# A nanobody against a Deinococcus helix-turn-helix regulator

The target is a helix-turn-helix transcriptional regulator from Deinococcus, or possibly one domain of it. The binder is a 124-residue nanobody.

Target sequence: MSVKRRSSALSIQEVQYLERLGAHIRALRQAHELGLDELADRAGLHRTHLWKIEKGQLNAGAISYVRLASQLGVAPGELFPAFPLPPDQAQREPS

Starting nanobody: QVKLEESGGGSVQTGGSLRLTCAASGRLSDFFWVGWFRQAPGKEREFVSGIVWSSGGRGYADSVKGRFTISRDNAKNTVDLQMNSLKPEDTAIYYCAAIGTSLSGGGYDALLYWGQGTQVTVSS

In silico complex, binder last:
């Protein structure tokens, strides 16, 4: 029996959601011609955290996303896709 | 492949108006975001305005707020940029851009599409 238990793992739906959110952030950054370091600095984020956010590998705090949206010209609430993702946007290979 | 086509560019005097239209071969409602960037000679491309398709939420660069208005028309599959009170500083090539989702390799990616650009020239 483990002495200390980790937080619950993310569901498949939650992983897909973070990947979609991160992909949108990365595409907006590229459209703005901002390097990773530039956007991270403007948003008050460590560059490694922004890289993970863009890959969907970090569930960042809400303020991180608010700051990113502001720098990318998107209202904070509009950065977020619907949850759960629509079926046509939640595709993964069946196992 | 998605194709974006800009129209409505041209020459006007200071204080004039132009309306740019971006039409797409794919449904724009399938995109997360559609917007406009511009690039003047010798300058970096800069954000002008954008719209999140699902909500209609709009964003504007500070330099165009109050003068430019972005709108969408789902029936026509277009996004328009109404440009009023034009200034010589607005002279640039204006590009339509769209961000869609790509599903590949068991993960999500996003694809950024660009139009060919339309010239806007504002004379003194």
């Amino acid at each position: 029996m483990s002495v200390k238990r980790r937080s619950s793992a993310l569901s498949i739906q939650e992983v897909q959601y973070l990947e979609r959110l991160g992909a949108h952030i990365r595409a907006l950054r590229q459209a703005h011609e901002l390097g990773l370091d530039e956007l991270a600095d403007r948003a008050g984020l460590h560059r490694t955290h922004l890289w993970k956010i863009e890959k969907g590998q970090l569930n960042a705090g809400a303020i991180s996303y608010v700051r990113l949206a502001s720098q990318l010209g998107v209202a904070p609430g509009e950065l977020f896709p619907a949850f759960p993702l629509p079926p046509d946007q939640a595709q993964r290979e069946p196992s | 492949q998605v194709k974006l086509e800009e129209s409505g560019g041209g020459s006007v005097q200071t204080g004039g108006s132009l309306r740019l239209t971006c039409a797409a071969s794919g449904r724009l409602s399938d995109f997360f975001w559609v917007g406009w960037f511009r690039q003047a000679p010798g300058k970096e491309r800069e954000f002008v305005s954008g719209i999140v398709w699902s909500s209609g939420g709009r964003g504007y660069a500070d330099s165009v707020k109050g003068r430019f208005t972005i709108s969408r028309d789902n029936a026509k599959n277009t996004v328009d940029l109404q440009m009023n009170s034009l200034k010589p500083e607005d002279t640039a090539i204006y590009y339509c851009a769209a961000i869609g989702t790509s599903l590949s390799g068991g993960g999500y990616d996003a694809l950024l599409y660009w139009g060919q650009g339309t010239q806007v020239t504002v004379s003194s």

The site is mostly helical. Target residues A27, L28, A31 and L79 form a nonpolar patch, bordered by R20, H24, E33 and E78. The nanobody covers it with its three binding loops, CDR1 to CDR3, and part of its framework. Numbering runs sequentially along each chain and follows no antibody scheme.

All structures and binding effects described here are computed, not measured. Each trial mutates the current lead, meaning the best nanobody so far.

## 1. G57N/G106S

G57 in CDR2 only grazes target E78, and G106 in CDR3 has no lasting contact. The pair ranks worse than the starting design.

N57 packs against target G77 and hydrogen-bonds to its backbone, while S106 stays free. The nanobody shifts and picks up other contacts, but its F32 leaves target L28 and its S55 loses a hydrogen bond to target E78. These losses may outweigh the gains.

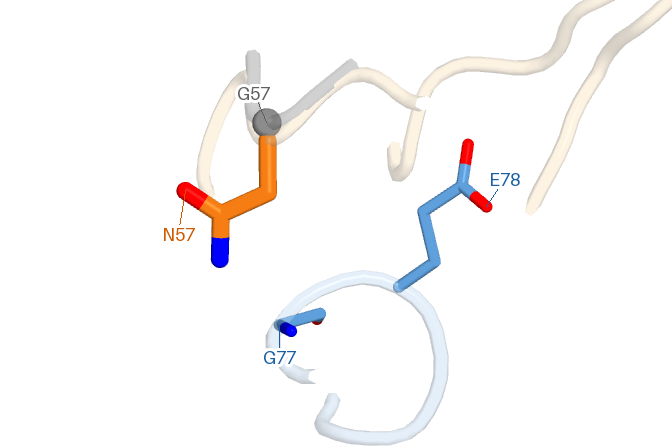
G57N near target G77 and E78, with the old binder laid onto the new pose (old side chain gray, new one orange, target residues blue). Only one of the repeated predictions is pictured each time, with dashes for its possible hydrogen bonds; only those that persist from model to model count as bonds in the text.

## 2. S55D/G59R

Both mutations lie in CDR2, where S55 hydrogen-bonds to target E78 and G59 brushes target G73. The predicted effect is strongly negative.

The variant cannot be placed reliably on the target. Aspartate would set a negative charge beside E78, and arginine may be too bulky near G73, so either could be responsible.

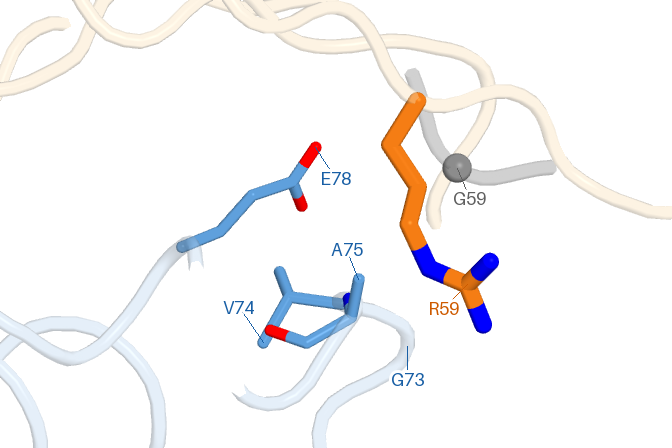
G59R with target G73, V74, A75 and E78.

## 3. G57D/I99T

G57 lies at the edge of target E78, while I99 in CDR3 rests on target A27 and L28. This variant ranks far worse than the starting design.

No dependable pose emerges. Threonine plausibly covers the nonpolar patch less well than isoleucine, and D57 may repel the target glutamate.

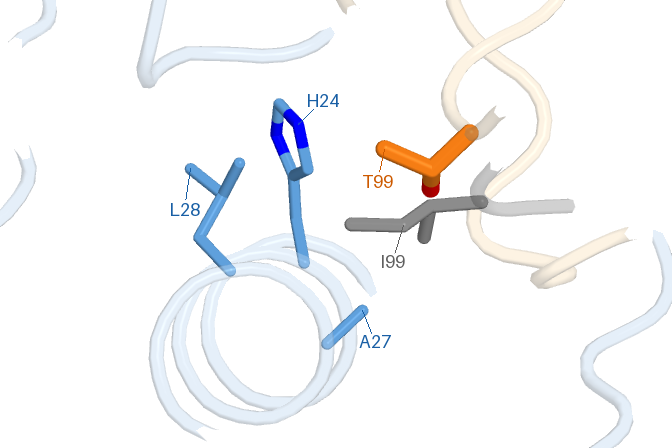
I99T with target H24, A27 and L28.

## 4. D30N/W33Y

In CDR1, D30 has no regular partner and W33 lies against target L28. The variant ranks better and becomes the current lead, carrying both mutations forward.

Y33 keeps L28, adds target V74 and hydrogen-bonds to the backbone of target G73. CDR3 also trades some contacts, with I99 reaching target A31. Since N30 remains free, the fit of the tyrosine ring and hydroxyl is the likelier explanation, although the trial does not isolate it.

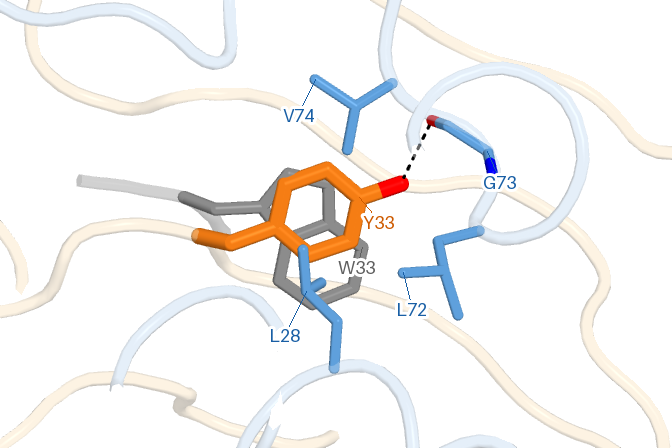
W33Y with target L28, L72, G73 and V74.

## 5. Y33V/S55K

Y33 touches target L28, V74 and the G73 backbone, and S55 bonds to target E78. Replacing both has a large negative predicted effect.

The binding mode becomes uncertain. Valine probably cannot span the surface that tyrosine covers. Lysine complements E78 in charge, but may be too long for a place that serine fits.

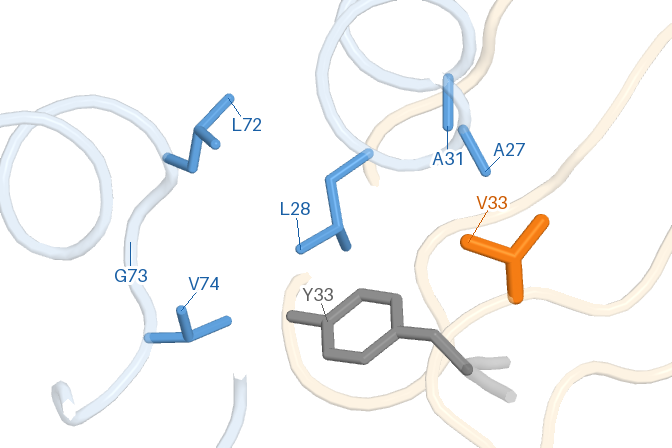
Y33V with target L28, G73, V74 and their neighbors.

## 6. Y33W/T101S

Y33, on target L28, G73 and V74, returns to tryptophan, while T101 in CDR3, on target A23 and H24, loses a methyl group. The result ranks far worse than the current lead.

In a shifted pose, W33 meets target H24 and L28, and S101 only skims target R20 and Q91. Binder F32 loses target L79, and I99 loses target A31. The larger ring may seat the nanobody less well, in line with trial 4, but the serine's share is unresolved.

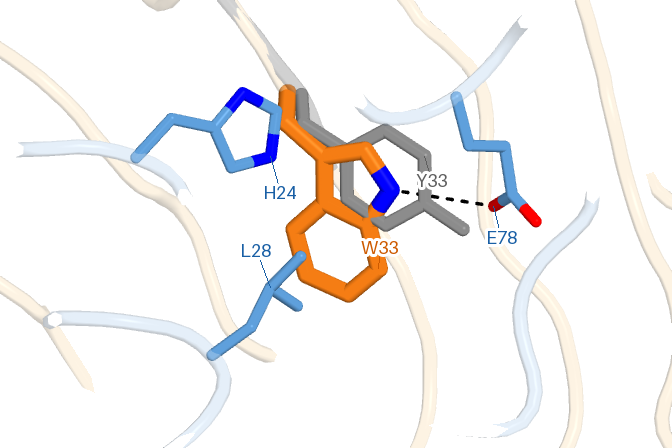
Y33W near target H24, L28 and E78, with the old binder superposed on the new pose.

## 7. G57F/Y108G

A ring is added at G57, which scarcely reaches target E78, and removed at Y108 in CDR3, which lies on target E19 and R20. The predicted effect is sharply negative.

F57 packs against target V74, A75 and E78, whereas G108 makes only glancing contacts. The pose moves, binder Y33 loses its hydrogen bond, and framework E44 approaches the like-charged target E38. The new packing apparently cannot repay the lost ring and altered seating.

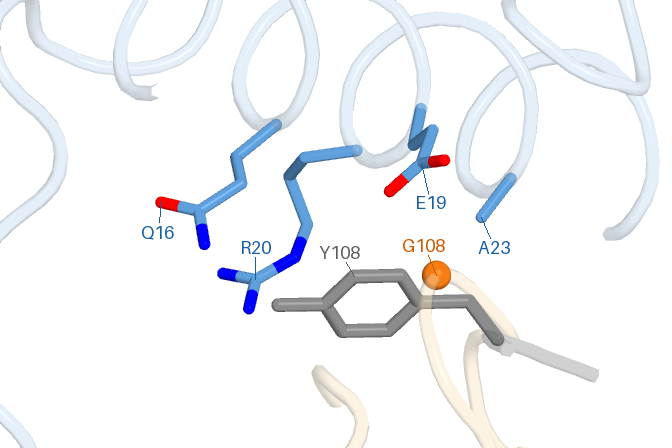
Y108G with target Q16, E19, R20 and A23.

## 8. F32H/G59R

F32 in CDR1 nestles among target H24, L28 and L79, and G59 lightly touches target G73. Together the mutations rank far worse.

There is no trustworthy pose to inspect. Histidine may be too polar for the leucines. G59R has now appeared in both this variant and that of trial 2, which makes it suspect without proving it harmful.

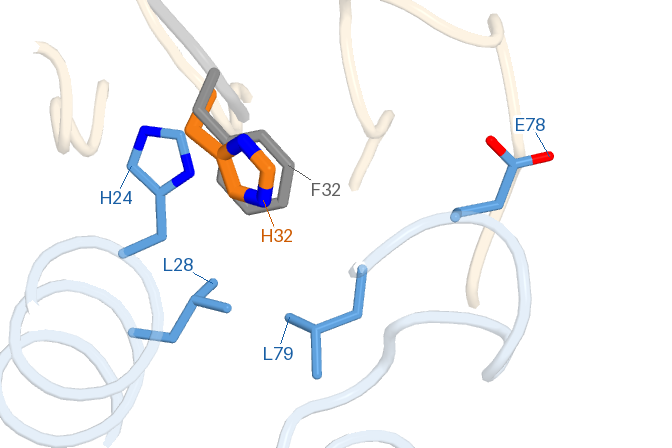
F32H near target H24, L28, E78 and L79, with the variant laid onto the earlier design's pose.

## 9. I99L/G100K

These CDR3 neighbors face the same helix, I99 covering target A27, L28 and A31 and G100 just reaching target H24 and A27. The predicted effect is large and negative.

The complex has no well-defined arrangement. Leucine preserves hydrophobicity but changes the branching, and lysine adds bulk and charge where there was no side chain. Either might spoil a close fit.

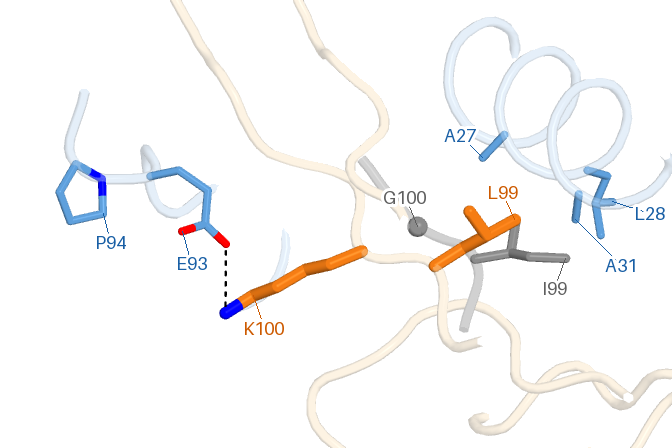
I99L/G100K with target A27, L28, A31, E93 and P94.

## 10. F32T/T101W

F32, against target H24, L28 and L79, becomes smaller, and T101, against target A23 and H24, becomes larger. The combination ranks far worse.

T32 hydrogen-bonds to H24 but gives up the leucines, while W101 leans on target R20. The hydrogen bonds from binder Y33 and S55 also disappear. Lost nonpolar packing is a likely cost, though the bulk of W101 may contribute.

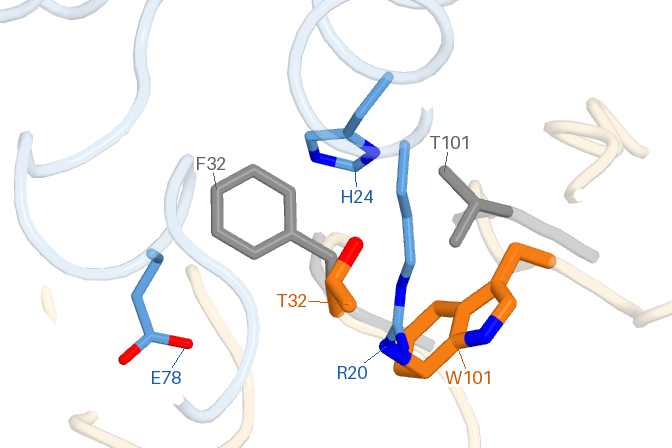
F32T/T101W near target R20, H24 and E78, with the old binder laid onto the new pose.

## 11. F32W/L103E

F32 again starts on target H24, L28 and L79, while L103 in CDR3 has only marginal contact with target E93. The predicted effect is positive, and both mutations enter the current lead.

W32 retains the phenylalanine's partners and adds a hydrogen bond to the backbone of target E78. E103 merely grazes target D88. The pose shifts and binder Y33 loses its bond to target G73, so that bond appears dispensable. Tryptophan probably helps by combining a broad nonpolar face with an NH donor, but a contribution from E103 cannot be excluded.

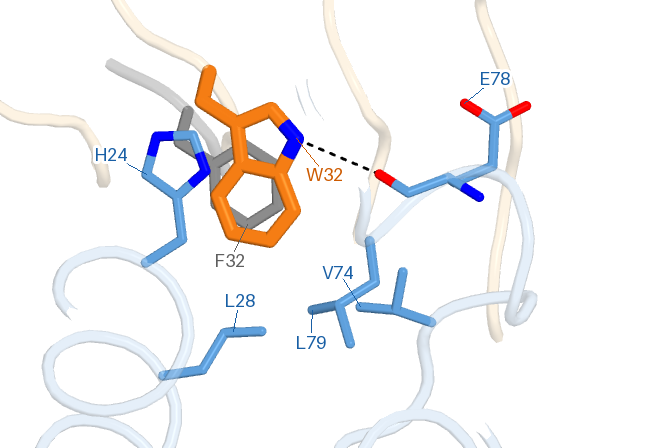
F32W with target H24, L28, V74, E78 and L79.

## 12. S29D/Y108E

S29 in CDR1 makes no persistent contact, whereas Y108 now lies along target Q16, E19 and R20. With acids at both positions, the design ranks worse.

Neither new residue engages the target. As in trial 7, removing the tyrosine ring costs packing along the helix, which may explain the decline.

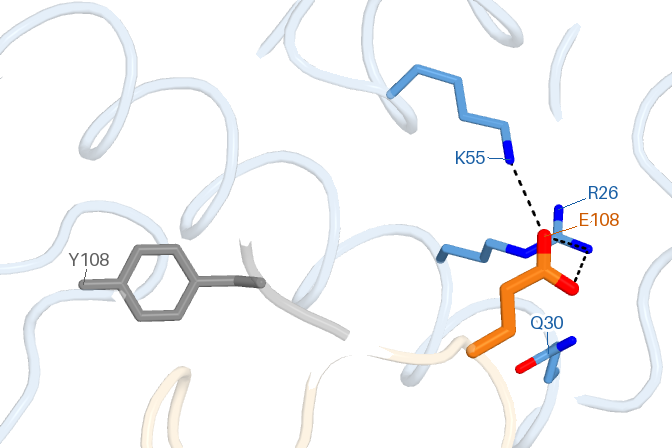
Y108E with target R26, Q30 and K55, the old binder superposed on the new pose.

## 13. S29R/W53R

Neither S29 in CDR1 nor W53 in CDR2 touches the target consistently. The double arginine variant ranks far worse.

The arginines find no stable partners either, but the pose shifts and binder Y108 gains a hydrogen bond to target Q16. The contacts do not explain the result. An indirect effect on loop shape or overall charge is possible.

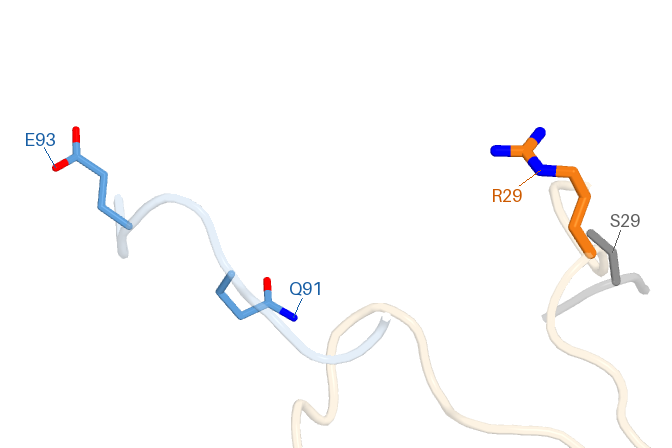
S29R with target Q91 and E93.

## 14. W32M/L111F

W32 packs against target H24, L28 and L79 and bonds to the E78 backbone, while L111 in CDR3 brushes target A27. A strongly negative predicted effect follows.

In the altered pose, M32 touches only target R20 and H24, F111 has no partner, and binder S55 loses its bond to E78. This suggests that position 32 needs the shape of a ring as well as hydrophobicity, although L111F may share the blame.

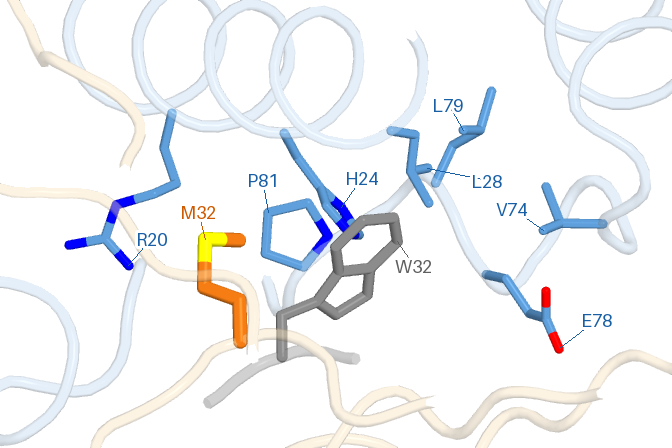
W32M with target R20, H24, L28, E78, L79 and nearby residues.

## 15. T101S/S104T

In CDR3, T101 now rests on target R20 and A23, and S104 has no lasting contact. The exchange ranks better, and the current lead takes on both mutations.

S101 hydrogen-bonds to target R20 and H24, and binder E103 gains a backbone hydrogen bond with target D88. T104 stays free. The smaller serine may position its hydroxyl more easily, though it is not tested alone. T101S also appears in the far worse variant of trial 6, so a poor pair need not condemn both of its members.

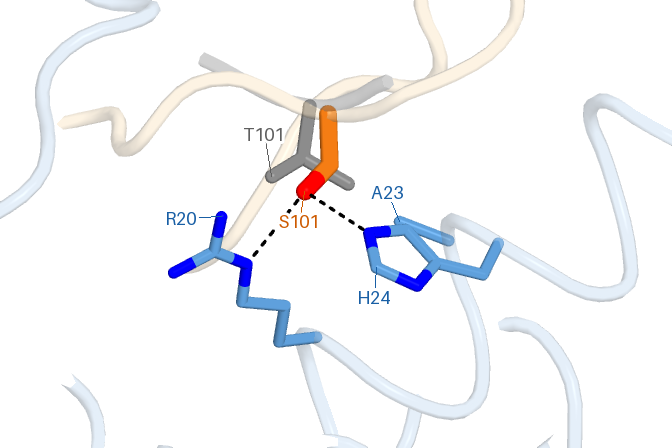
T101S with target R20, A23 and H24.

## 16. R27D/Y33R

Within CDR1, R27 makes faint contact with target E93, and Y33 covers target L28 and V74. The predicted effect is heavily negative.

No reliable complex is obtained. Arginine would bring charge onto a nonpolar surface, a plausible penalty, but the charge reversal at binder position 27 may also matter.

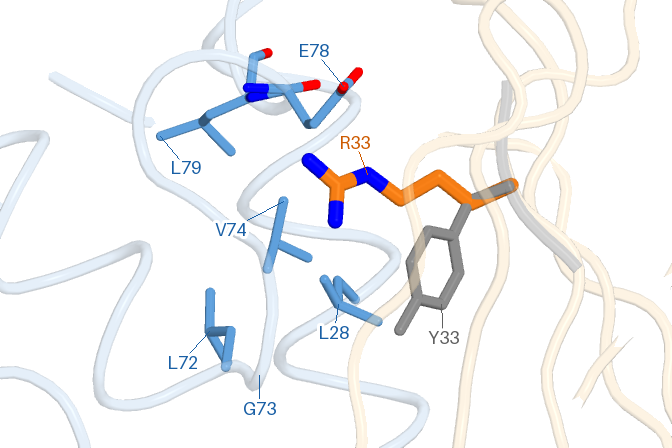
Y33R near target L28, G73, V74 and L79, with the variant laid onto the earlier design's pose.

## 17. G59S/L112M

G59 skims target G73, and L112 in CDR3 sits on target Q30 and A31. The ranking is essentially unchanged, so the current lead stays.

S59 packs against G73 and hydrogen-bonds to its backbone, binder Y33 regains its own bond there, and M112 keeps the leucine's partners. Meanwhile binder N30 loses target Q89, and I99 loses target L28. The gains and losses may simply cancel.

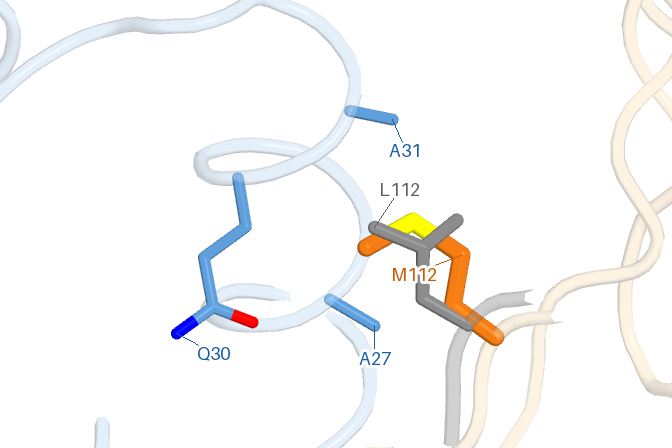
L112M with target A27, Q30 and A31.

## What this target wants from a binder

The best design comes from trial 15 and carries D30N/F32W/W33Y/T101S/L103E/S104T. It ranks far better than the start, and its interface is predicted with confidence.

Final nanobody: QVKLEESGGGSVQTGGSLRLTCAASGRLSNFWYVGWFRQAPGKEREFVSGIVWSSGGRGYADSVKGRFTISRDNAKNTVDLQMNSLKPEDTAIYYCAAIGSSETGGGYDALLYWGQGTQVTVSS

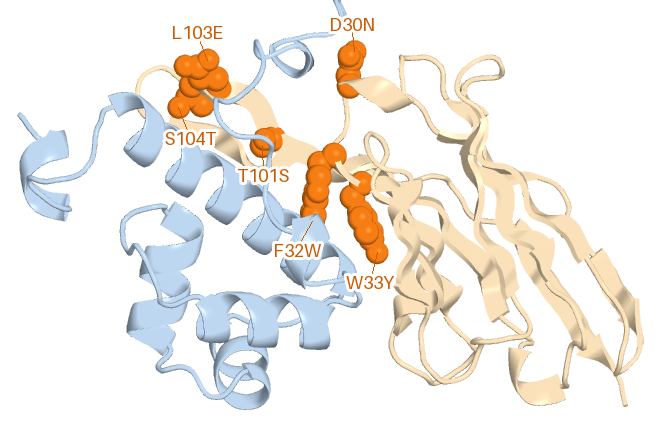
The whole final complex, with the target pale blue, the binder pale orange and side chains that differ from the start as orange spheres.

The predictions favor an aromatic and aliphatic core around target L28. Tryptophan suits binder position 32, where it packs and also bonds to the target backbone. Tyrosine at 33 bridges target L28 and V74, and isoleucine at 99 covers target A27 and L28.

Around this core they favor small hydroxyl side chains, with binder S55 facing target E78 and S101 facing target R20 and H24, and a tyrosine at 108 along target Q16, E19 and R20. Leucine or methionine appears acceptable at 112. Framework F37, F47 and W114 add packing, and R45 forms a salt bridge with target E33, although none of these is varied.

The predictions disfavor variants that shrink the side chains at 32, 33 or 108, put charge at 33, 55, 59 or 100, or replace G57. Because the mutations come in pairs, these preferences remain inferences. Across the trials, a new hydrogen bond accompanies better predicted binding only when the nonpolar packing around target L28 is preserved.